# A nanobody against a Nocardiopsis acyl carrier protein

Helix ends and chain termini pose a chemical problem for a binder. They mix exposed backbone groups, which ordinarily hydrogen-bond to water, with nonpolar and charged side chains, and all must be accommodated together. Here a nanobody faces such a site on an acyl carrier protein from Nocardiopsis. All structures and binding outcomes are predictions from modelling, not measurements.

The target sequence is: MSATQDLFFDIFSTVAGVPLEELATDATLDSLDVDSLLLIELTVAVQKRTGVVIEETDMVPEATLGEIVALLDKQLQEA

The starting nanobody is: EVQLVESGGGLVQAGGSLRLSCVASGIILSKSANAWYRQPPGNERDWVATIRRDSPVYADSVKGRFTVSRDNAKNTLYLQMNSLEPEDTATYYCWDYGNEIWGQGTLVTVSS

Here is the predicted structure of the unmutated complex.
């Protein structure tokens, strides 16, 4: 999990402009002010780094960063 | 024993080409995503390329010059590196997401 978490947190920090030290696994997308445009940018960046396309239904405002990392990790472990 | 072993590194002049290999033992590479990373001297490990379900993706810095591929019959991941630049100098590592293991790395040195 740490490699996938490091990857996603780095992407998130870069795309959203949020310092890495402010990111936590229990933070929700809503609490980090992620809007629909930022969601698209995050999804594109994740796909560019991993080949994984995250579904819109998994990127709800209530989703935590940890839940997204777990979903991404599952997709990378299951080809 | 479960391991990834990289090979094919060496000294090459700028503009040259190298092909790296990563042979997997005790695991099946095609069951998960696989990636190449590199660590330039004195720097952190940087992502280079990932292949998942035969679909490759690349870092912007290598796009068009590097090609990742996998030979599933040989359980081997490849990185074809063309038009090499001194900035490509690094130790290159193979990564398997499924078993969360690294190879030991192979050094690539690109001289000007």
């Amino acid at each position: 999990m740490s490699a996938t978490q490091d990857l996603f947190f780095d992407i998130f920090s870069t795309v959203a402009g949020v310092p890495l030290e402010e990111l936590a696994t229990d933070a929700t997308l809503d609490s980090l002010d992620v809007d629909s445009l930022l969601l698209i940018e995050l999804t594109v960046a994740v796909q560019k780094r991993t080949g994984v396309v995250i579904e819109e239904t998994d990127m709800v405002p209530e989703a935590t960063l940890g839940e997204i990392v777990a979903l991404l990790d599952k997709q990378l472990q299951e080809a | 024993e479960v391991q990834l072993v990289e090979s094919g590194g060496g000294l090459v002049q700028a503009g040259g080409s190298l092909r790296l290999s990563c042979v997997a033992s005790g695991i099946i590479l095609s069951k998960s995503a696989n990636a190449w990373y590199r660590q330039p001297p004195g720097n952190e490990r940087d992502w280079v390329a990932t292949i998942r379900r035969d679909s490759p993706v690349y870092a912007d810095s290598v796009k068009g010059r590097f090609t990742v591929s996998r030979d599933n019959a040989k359980n081997t991941l490849y990185l074809q590196m063309n038009s090499l630049e001194p900035e490509d100098t690094a130790t290159y590592y193979c990564w398997d997401y499924g078993n969360e293991i690294w190879g030991q790395g192979t050094l690539v040195t690109v001289s000007s």

Numbering runs sequentially along each chain rather than following an antibody scheme. Every edit is to the binder, and each candidate is made from, and compared with, the best design so far.

## The helix end and the nonpolar patch

How does V57Y alter the interaction between binder and target? The predicted interaction is enhanced. In CDR2, valine rests against target K48 and T50, whereas tyrosine lies across R49, T50 and G51, where a helix gives way to a loop. A broad ring plausibly covers this turn better. Binder R52 also gains a hydrogen bond to the target's G51 backbone, although some contacts with the target's C-terminal end are lost. The edit is carried forward.

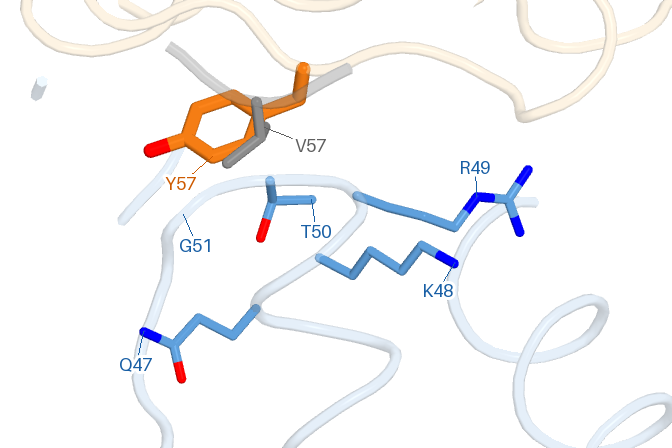
V57Y is shown beside target Q47 to G51, with the old side chain gray, the new one orange and target residues blue. Dashes in these pictures mark polar contacts in a single prediction; the description keeps to bonds found in a majority of the models.

Would S30A, W95L and Y97F together disrupt binding? No, they enhance predicted binding. Position 30 in CDR1 still only grazes target A79, and position 95 in CDR3 still meets target A3. Its neighbor at 97 trades target T4 for A3 and L7 while keeping L76, a nonpolar patch that may suit a ring without a hydroxyl. Several hydrogen bonds to the target backbone also return. No single edit can take the credit, and all three are kept.

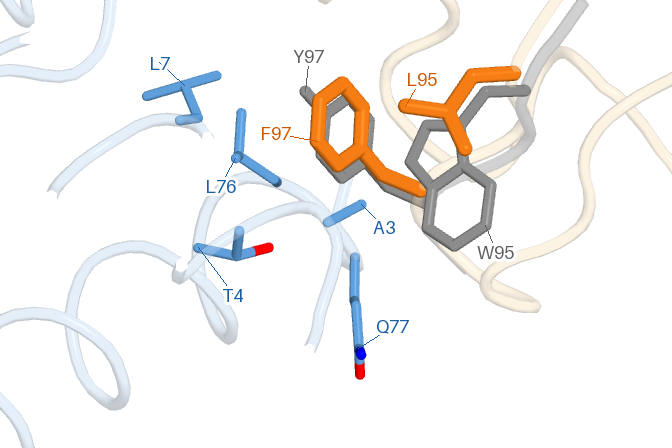
Y97F and W95L are shown with target A3, T4, L7, L76 and Q77.

Is this binder improved by Y57T, F97R and E100K? It appears not; predicted binding worsens sharply, and the model finds no reliable placement. The edits remove the rings covering the helix end and the nonpolar patch, and reverse a CDR3 charge near target D73. Their separate effects cannot be read here.

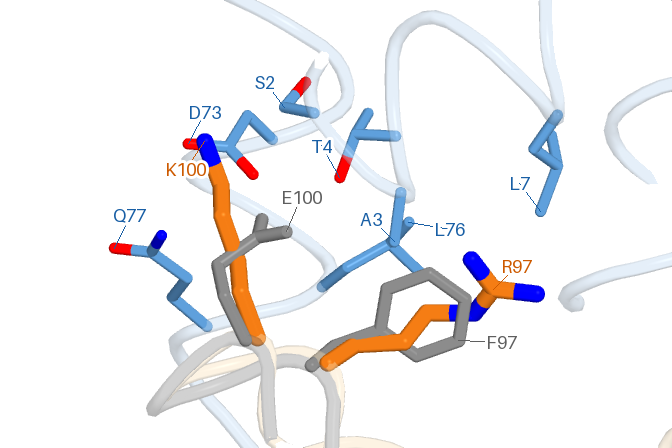
F97R and E100K are laid onto the earlier design's pose, near target A3, L7, D73 and L76.

## The target's two termini

What do R52K, R53I and F97W do to the interaction? It is predicted to be greatly diminished. In CDR2, lysine still touches target V52 but loses arginine's hydrogen bonds to G51 and Q75, while isoleucine keeps the contact with A79. Tryptophan at 97 gives up target A3 and hydrogen-bonds to T4. The missing arginine bonds are a plausible cause, though not an isolated one.

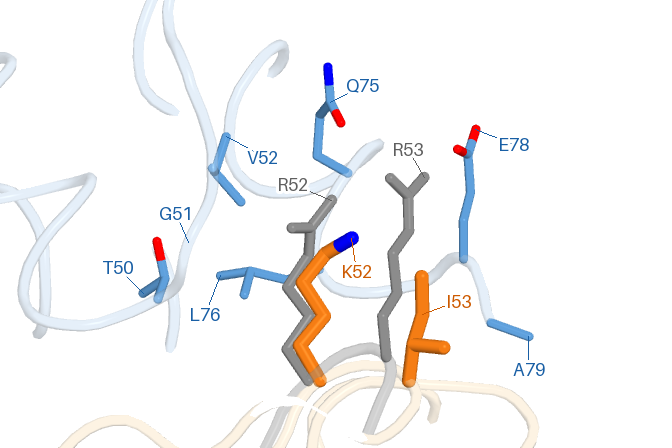
R52K and R53I are shown with target G51, V52, Q75 and A79.

Would K31A, R53G and E100R disrupt binding? Yes, modelled binding is badly disrupted. Binder 31 loses its backbone hydrogen bond to target A79, and glycine at 53 hardly reaches that residue. R100 forms a salt bridge with target D73, but this evidently cannot offset the other changes, which may include a looser hold on the C-terminal tail.

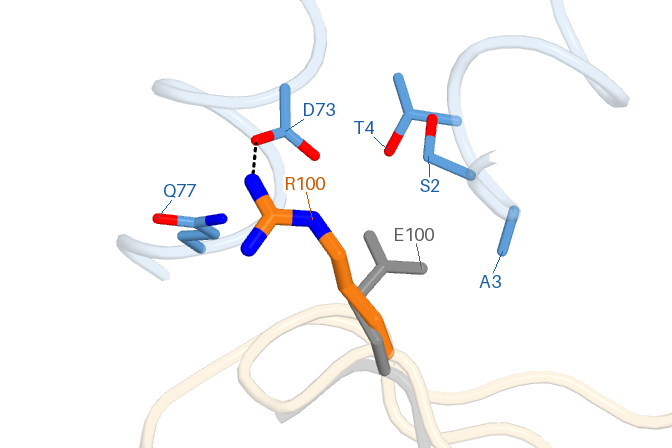
E100R is shown with target S2, A3, T4, D73 and Q77.

Is the binder improved by F97R alone? It appears not; predicted binding falls steeply, with no dependable pose. Phenylalanine sits against target A3, L7 and L76, which offer no side-chain partner for a charge. Burying arginine there is probably costly, and this edit could by itself account for the earlier combination containing it.

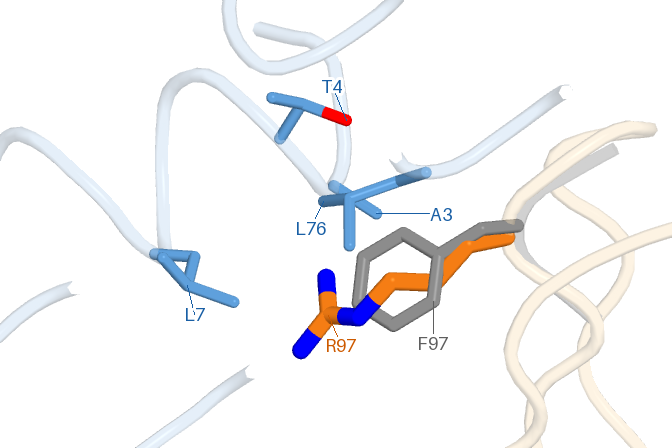
F97R is laid onto the earlier design's pose, beside target A3, T4, L7 and L76.

How does E100K alone alter the interaction? The computed interaction is diminished. Glutamate hydrogen-bonds to the backbone of target A3 but lies near the like-charged D73. Lysine exchanges both features for a salt bridge with D73. An acid may simply suit this spot better, since the start of a helix exposes backbone NH groups and an exposed salt bridge often contributes little.

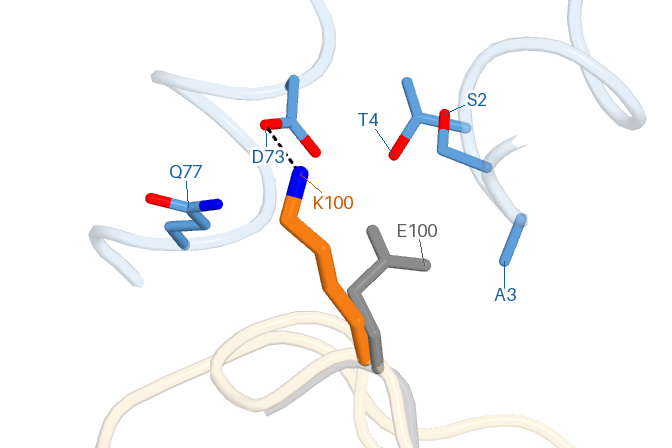
E100K is shown with target S2, A3, T4, D73 and Q77.

Would A30S, K31A and L95W disrupt binding? Yes, predicted binding is severely disrupted. The edited positions keep their contacts, including the backbone bond from binder 31 to target A79. Elsewhere, binder F97 loses target L7 and binder E100 loses its bond to A3. The larger residue at 95 may shift CDR3, but the CDR1 edits could also be responsible.

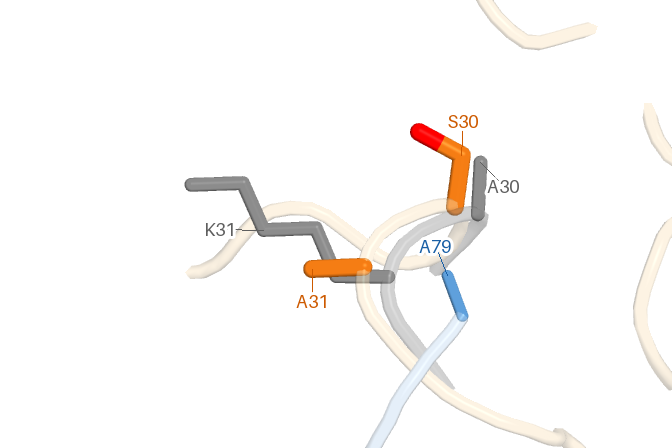
K31A and A30S are shown beside target A79.

Is the binder improved by R53K, G98F and E100D? It appears not; predicted binding hardly changes. Lysine maintains the contact with target A79, and phenylalanine in CDR3 leans on Q77, which glycine only brushes. Aspartate keeps the A3 backbone bond, adds contact with S2 and avoids D73. Gains and losses may cancel, and none of these edits is kept.

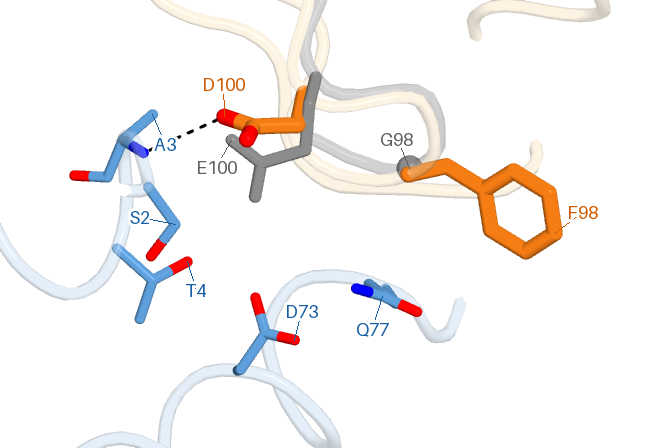
E100D and G98F are shown with target S2, A3, T4, D73 and Q77.

What does F97W alone do to the interaction? It diminishes it in the model. Tryptophan hydrogen-bonds to target T4 and touches L76 and Q77, but leaves A3 and L7. Binder W102 picks up A3, while binder T50 and E100 lose hydrogen bonds to the target backbone. The larger ring seems to fit the patch less well.

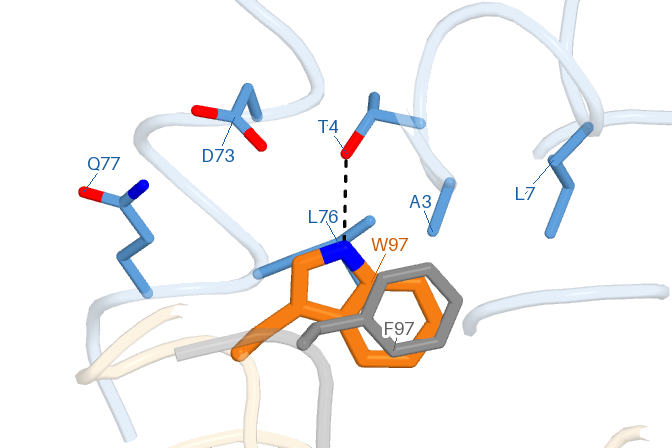
F97W is shown with target A3, T4, L7, D73, L76 and Q77.

## Around the target's G51 turn and final helix

Would A33M, Y57L and E100M disrupt binding? Yes, predicted binding suffers heavily, and no trustworthy pose emerges. In CDR1, A33 both touches target L76 and bonds to it backbone to backbone, so methionine may lack room. The ring at 57 and the acid at 100 disappear too, leaving the cause unresolved.

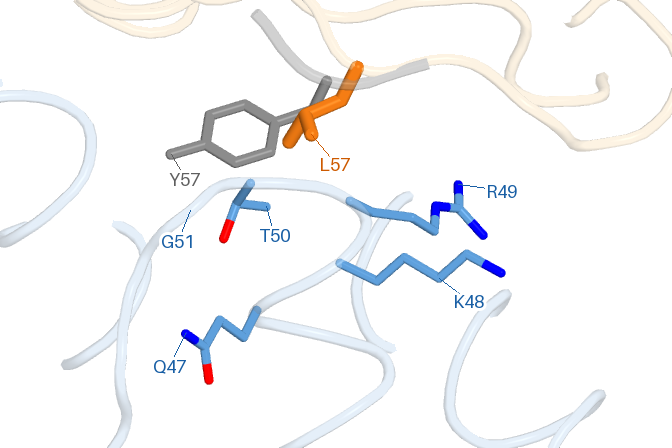
Y57L is shown with target Q47 to G51.

Is the binder improved by Y57Q? It appears not; computed binding worsens. Glutamine touches the same target residues, K48 through G51, but binder R52 loses its bond to G51 while gaining contact with Q75. A flexible amide probably covers the turn less effectively than a rigid ring.

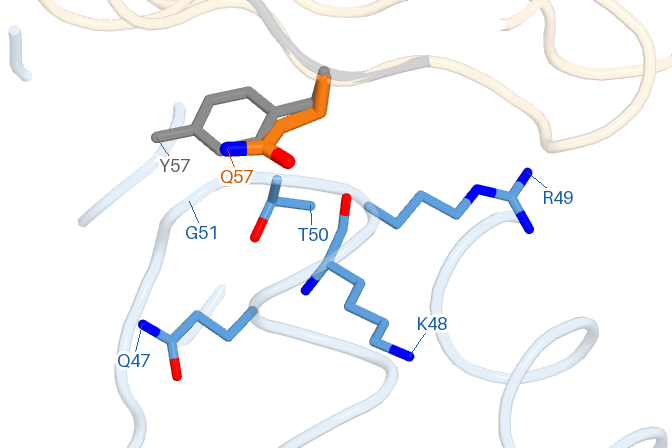
Y57Q is shown with target Q47 to G51.

How does R52Y alter the interaction? The predicted interaction is much diminished. Tyrosine preserves the hydrogen bonds to target Q75 and lies against V52, Q75 and L76, but loses the G51 backbone bond. Arginine's ability to donate hydrogen bonds to both stretches of the target may matter more than added packing.

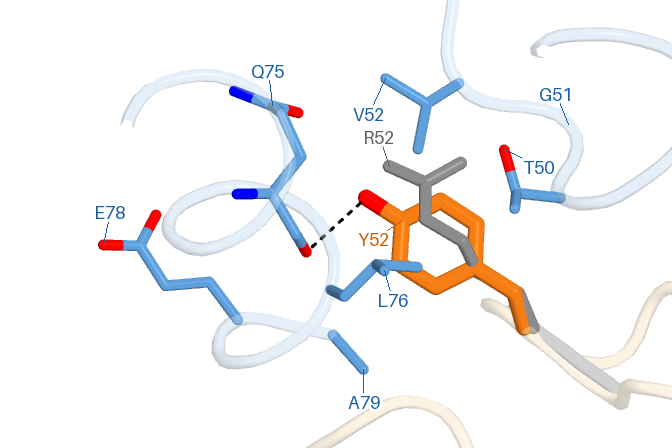
R52Y is shown with target G51, V52, Q75 and L76.

Would G98S disrupt binding? Yes, modelled binding is weaker. Serine, like glycine, only skims target Q77. Elsewhere, binder R52 loses its bond to the Q75 backbone, and binder E100 moves away from target D73. The local contacts do not explain the decline.

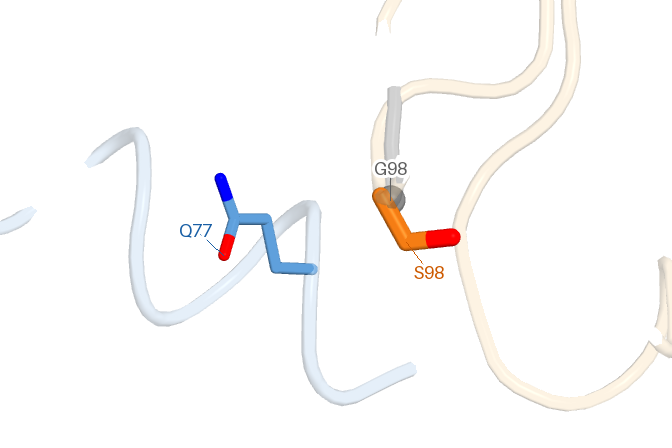
G98S is shown beside target Q77.

Is the binder improved by K31A, Y57T and F97W? It appears not; predicted binding is far worse. Threonine hydrogen-bonds to the backbone of target K48 and R49 but no longer covers T50 and G51. Binder 31 loses its bond to A79, and W97 again exchanges A3 for a bond to T4. New polar contacts do not rescue this combination.

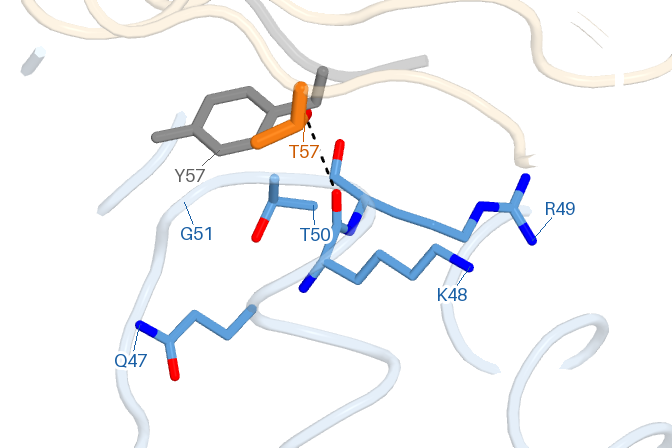
Y57T is shown with target Q47 to G51.

What does Y57F do to the interaction? It leaves the predicted interaction essentially unaltered. Phenylalanine still covers target R49, T50 and G51, and losing K48 and binder E100's bond to A3 has little apparent cost. This suggests that the ring matters more than its hydroxyl. Tyrosine stays in the best design so far.

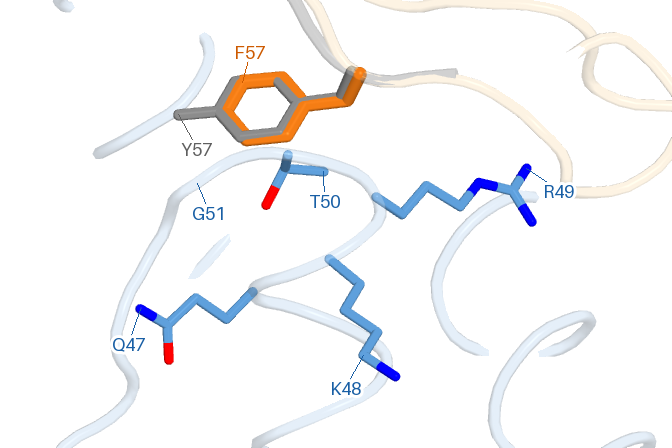
Y57F is shown with target Q47 to G51.

Would R52I disrupt binding? Yes, predicted binding is strongly disrupted, and the binder cannot be placed with confidence. Isoleucine's short, nonpolar side chain cannot reproduce arginine's hydrogen bonds to target G51 and Q75, which probably explains the loss.

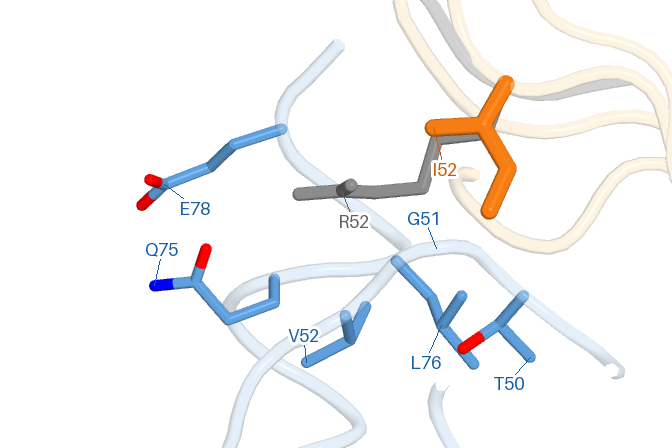
R52I is laid onto the earlier design's pose, near target G51, V52 and Q75.

Is the binder improved by R52F? It appears not; computed binding drops sharply. The ring contacts target V52, Q75, L76 and A79 but makes none of arginine's hydrogen bonds. Binder T50 also loses its bond to the target's R49 backbone, while binder R53 gains one to E78. Again, wider packing seems a poor substitute for linking G51 and Q75.

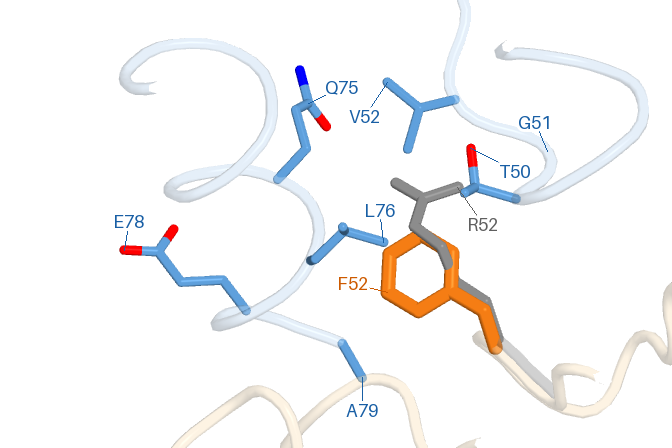
R52F is shown with target G51, V52, Q75, L76 and A79.

## The start of the target's first helix

How does E100D alone alter the interaction? The predicted interaction is enhanced. The shorter acid retains the hydrogen bond to the target's A3 backbone, settles against S2 and no longer crowds D73, plausibly easing charge repulsion. This suggests that R53K, G98F or both masked its benefit earlier. The edit is kept.

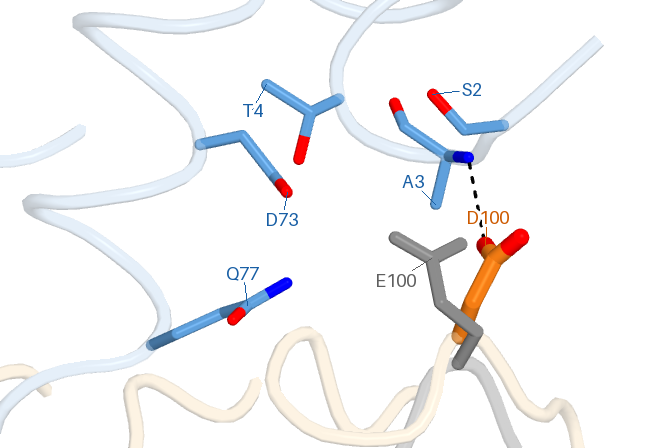
E100D is shown with target S2, A3, T4, D73 and Q77.

## What this target wants from a binder

The best design overall carries S30A, V57Y, W95L, Y97F and E100D. It has a confidently modelled interface and is predicted to bind far better than the starting nanobody.

Its sequence is: EVQLVESGGGLVQAGGSLRLSCVASGIILAKSANAWYRQPPGNERDWVATIRRDSPYYADSVKGRFTVSRDNAKNTLYLQMNSLEPEDTATYYCLDFGNDIWGQGTLVTVSS

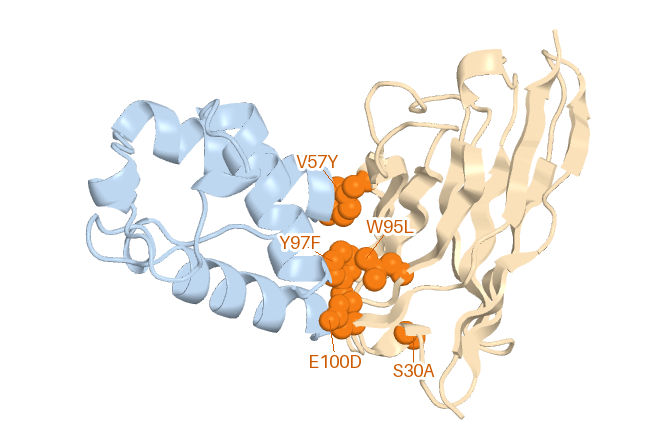
The final complex is shown with the target pale blue, the binder pale orange and side chains that differ from the start as orange spheres.

The predictions favor arginine at binder 52, hydrogen-bonding to target G51 and Q75, and tyrosine or phenylalanine at 57, covering target R49 to G51. In CDR3, they favor phenylalanine at 97 against the target's A3, L7 and L76 patch, and a short acid at 100 beside target S2 and A3.

Binder K31 and A33 supply backbone bonds to target A79 and L76. They are worth keeping, along with A30, R53 and L95, although none of these positions is tested alone. Glycine is preferred to serine at 98.

The predictions disfavor aromatic or aliphatic replacements at 52, giving up the ring at 57, arginine or tryptophan at 97, and a positive charge at 100, even when it forms a salt bridge with target D73.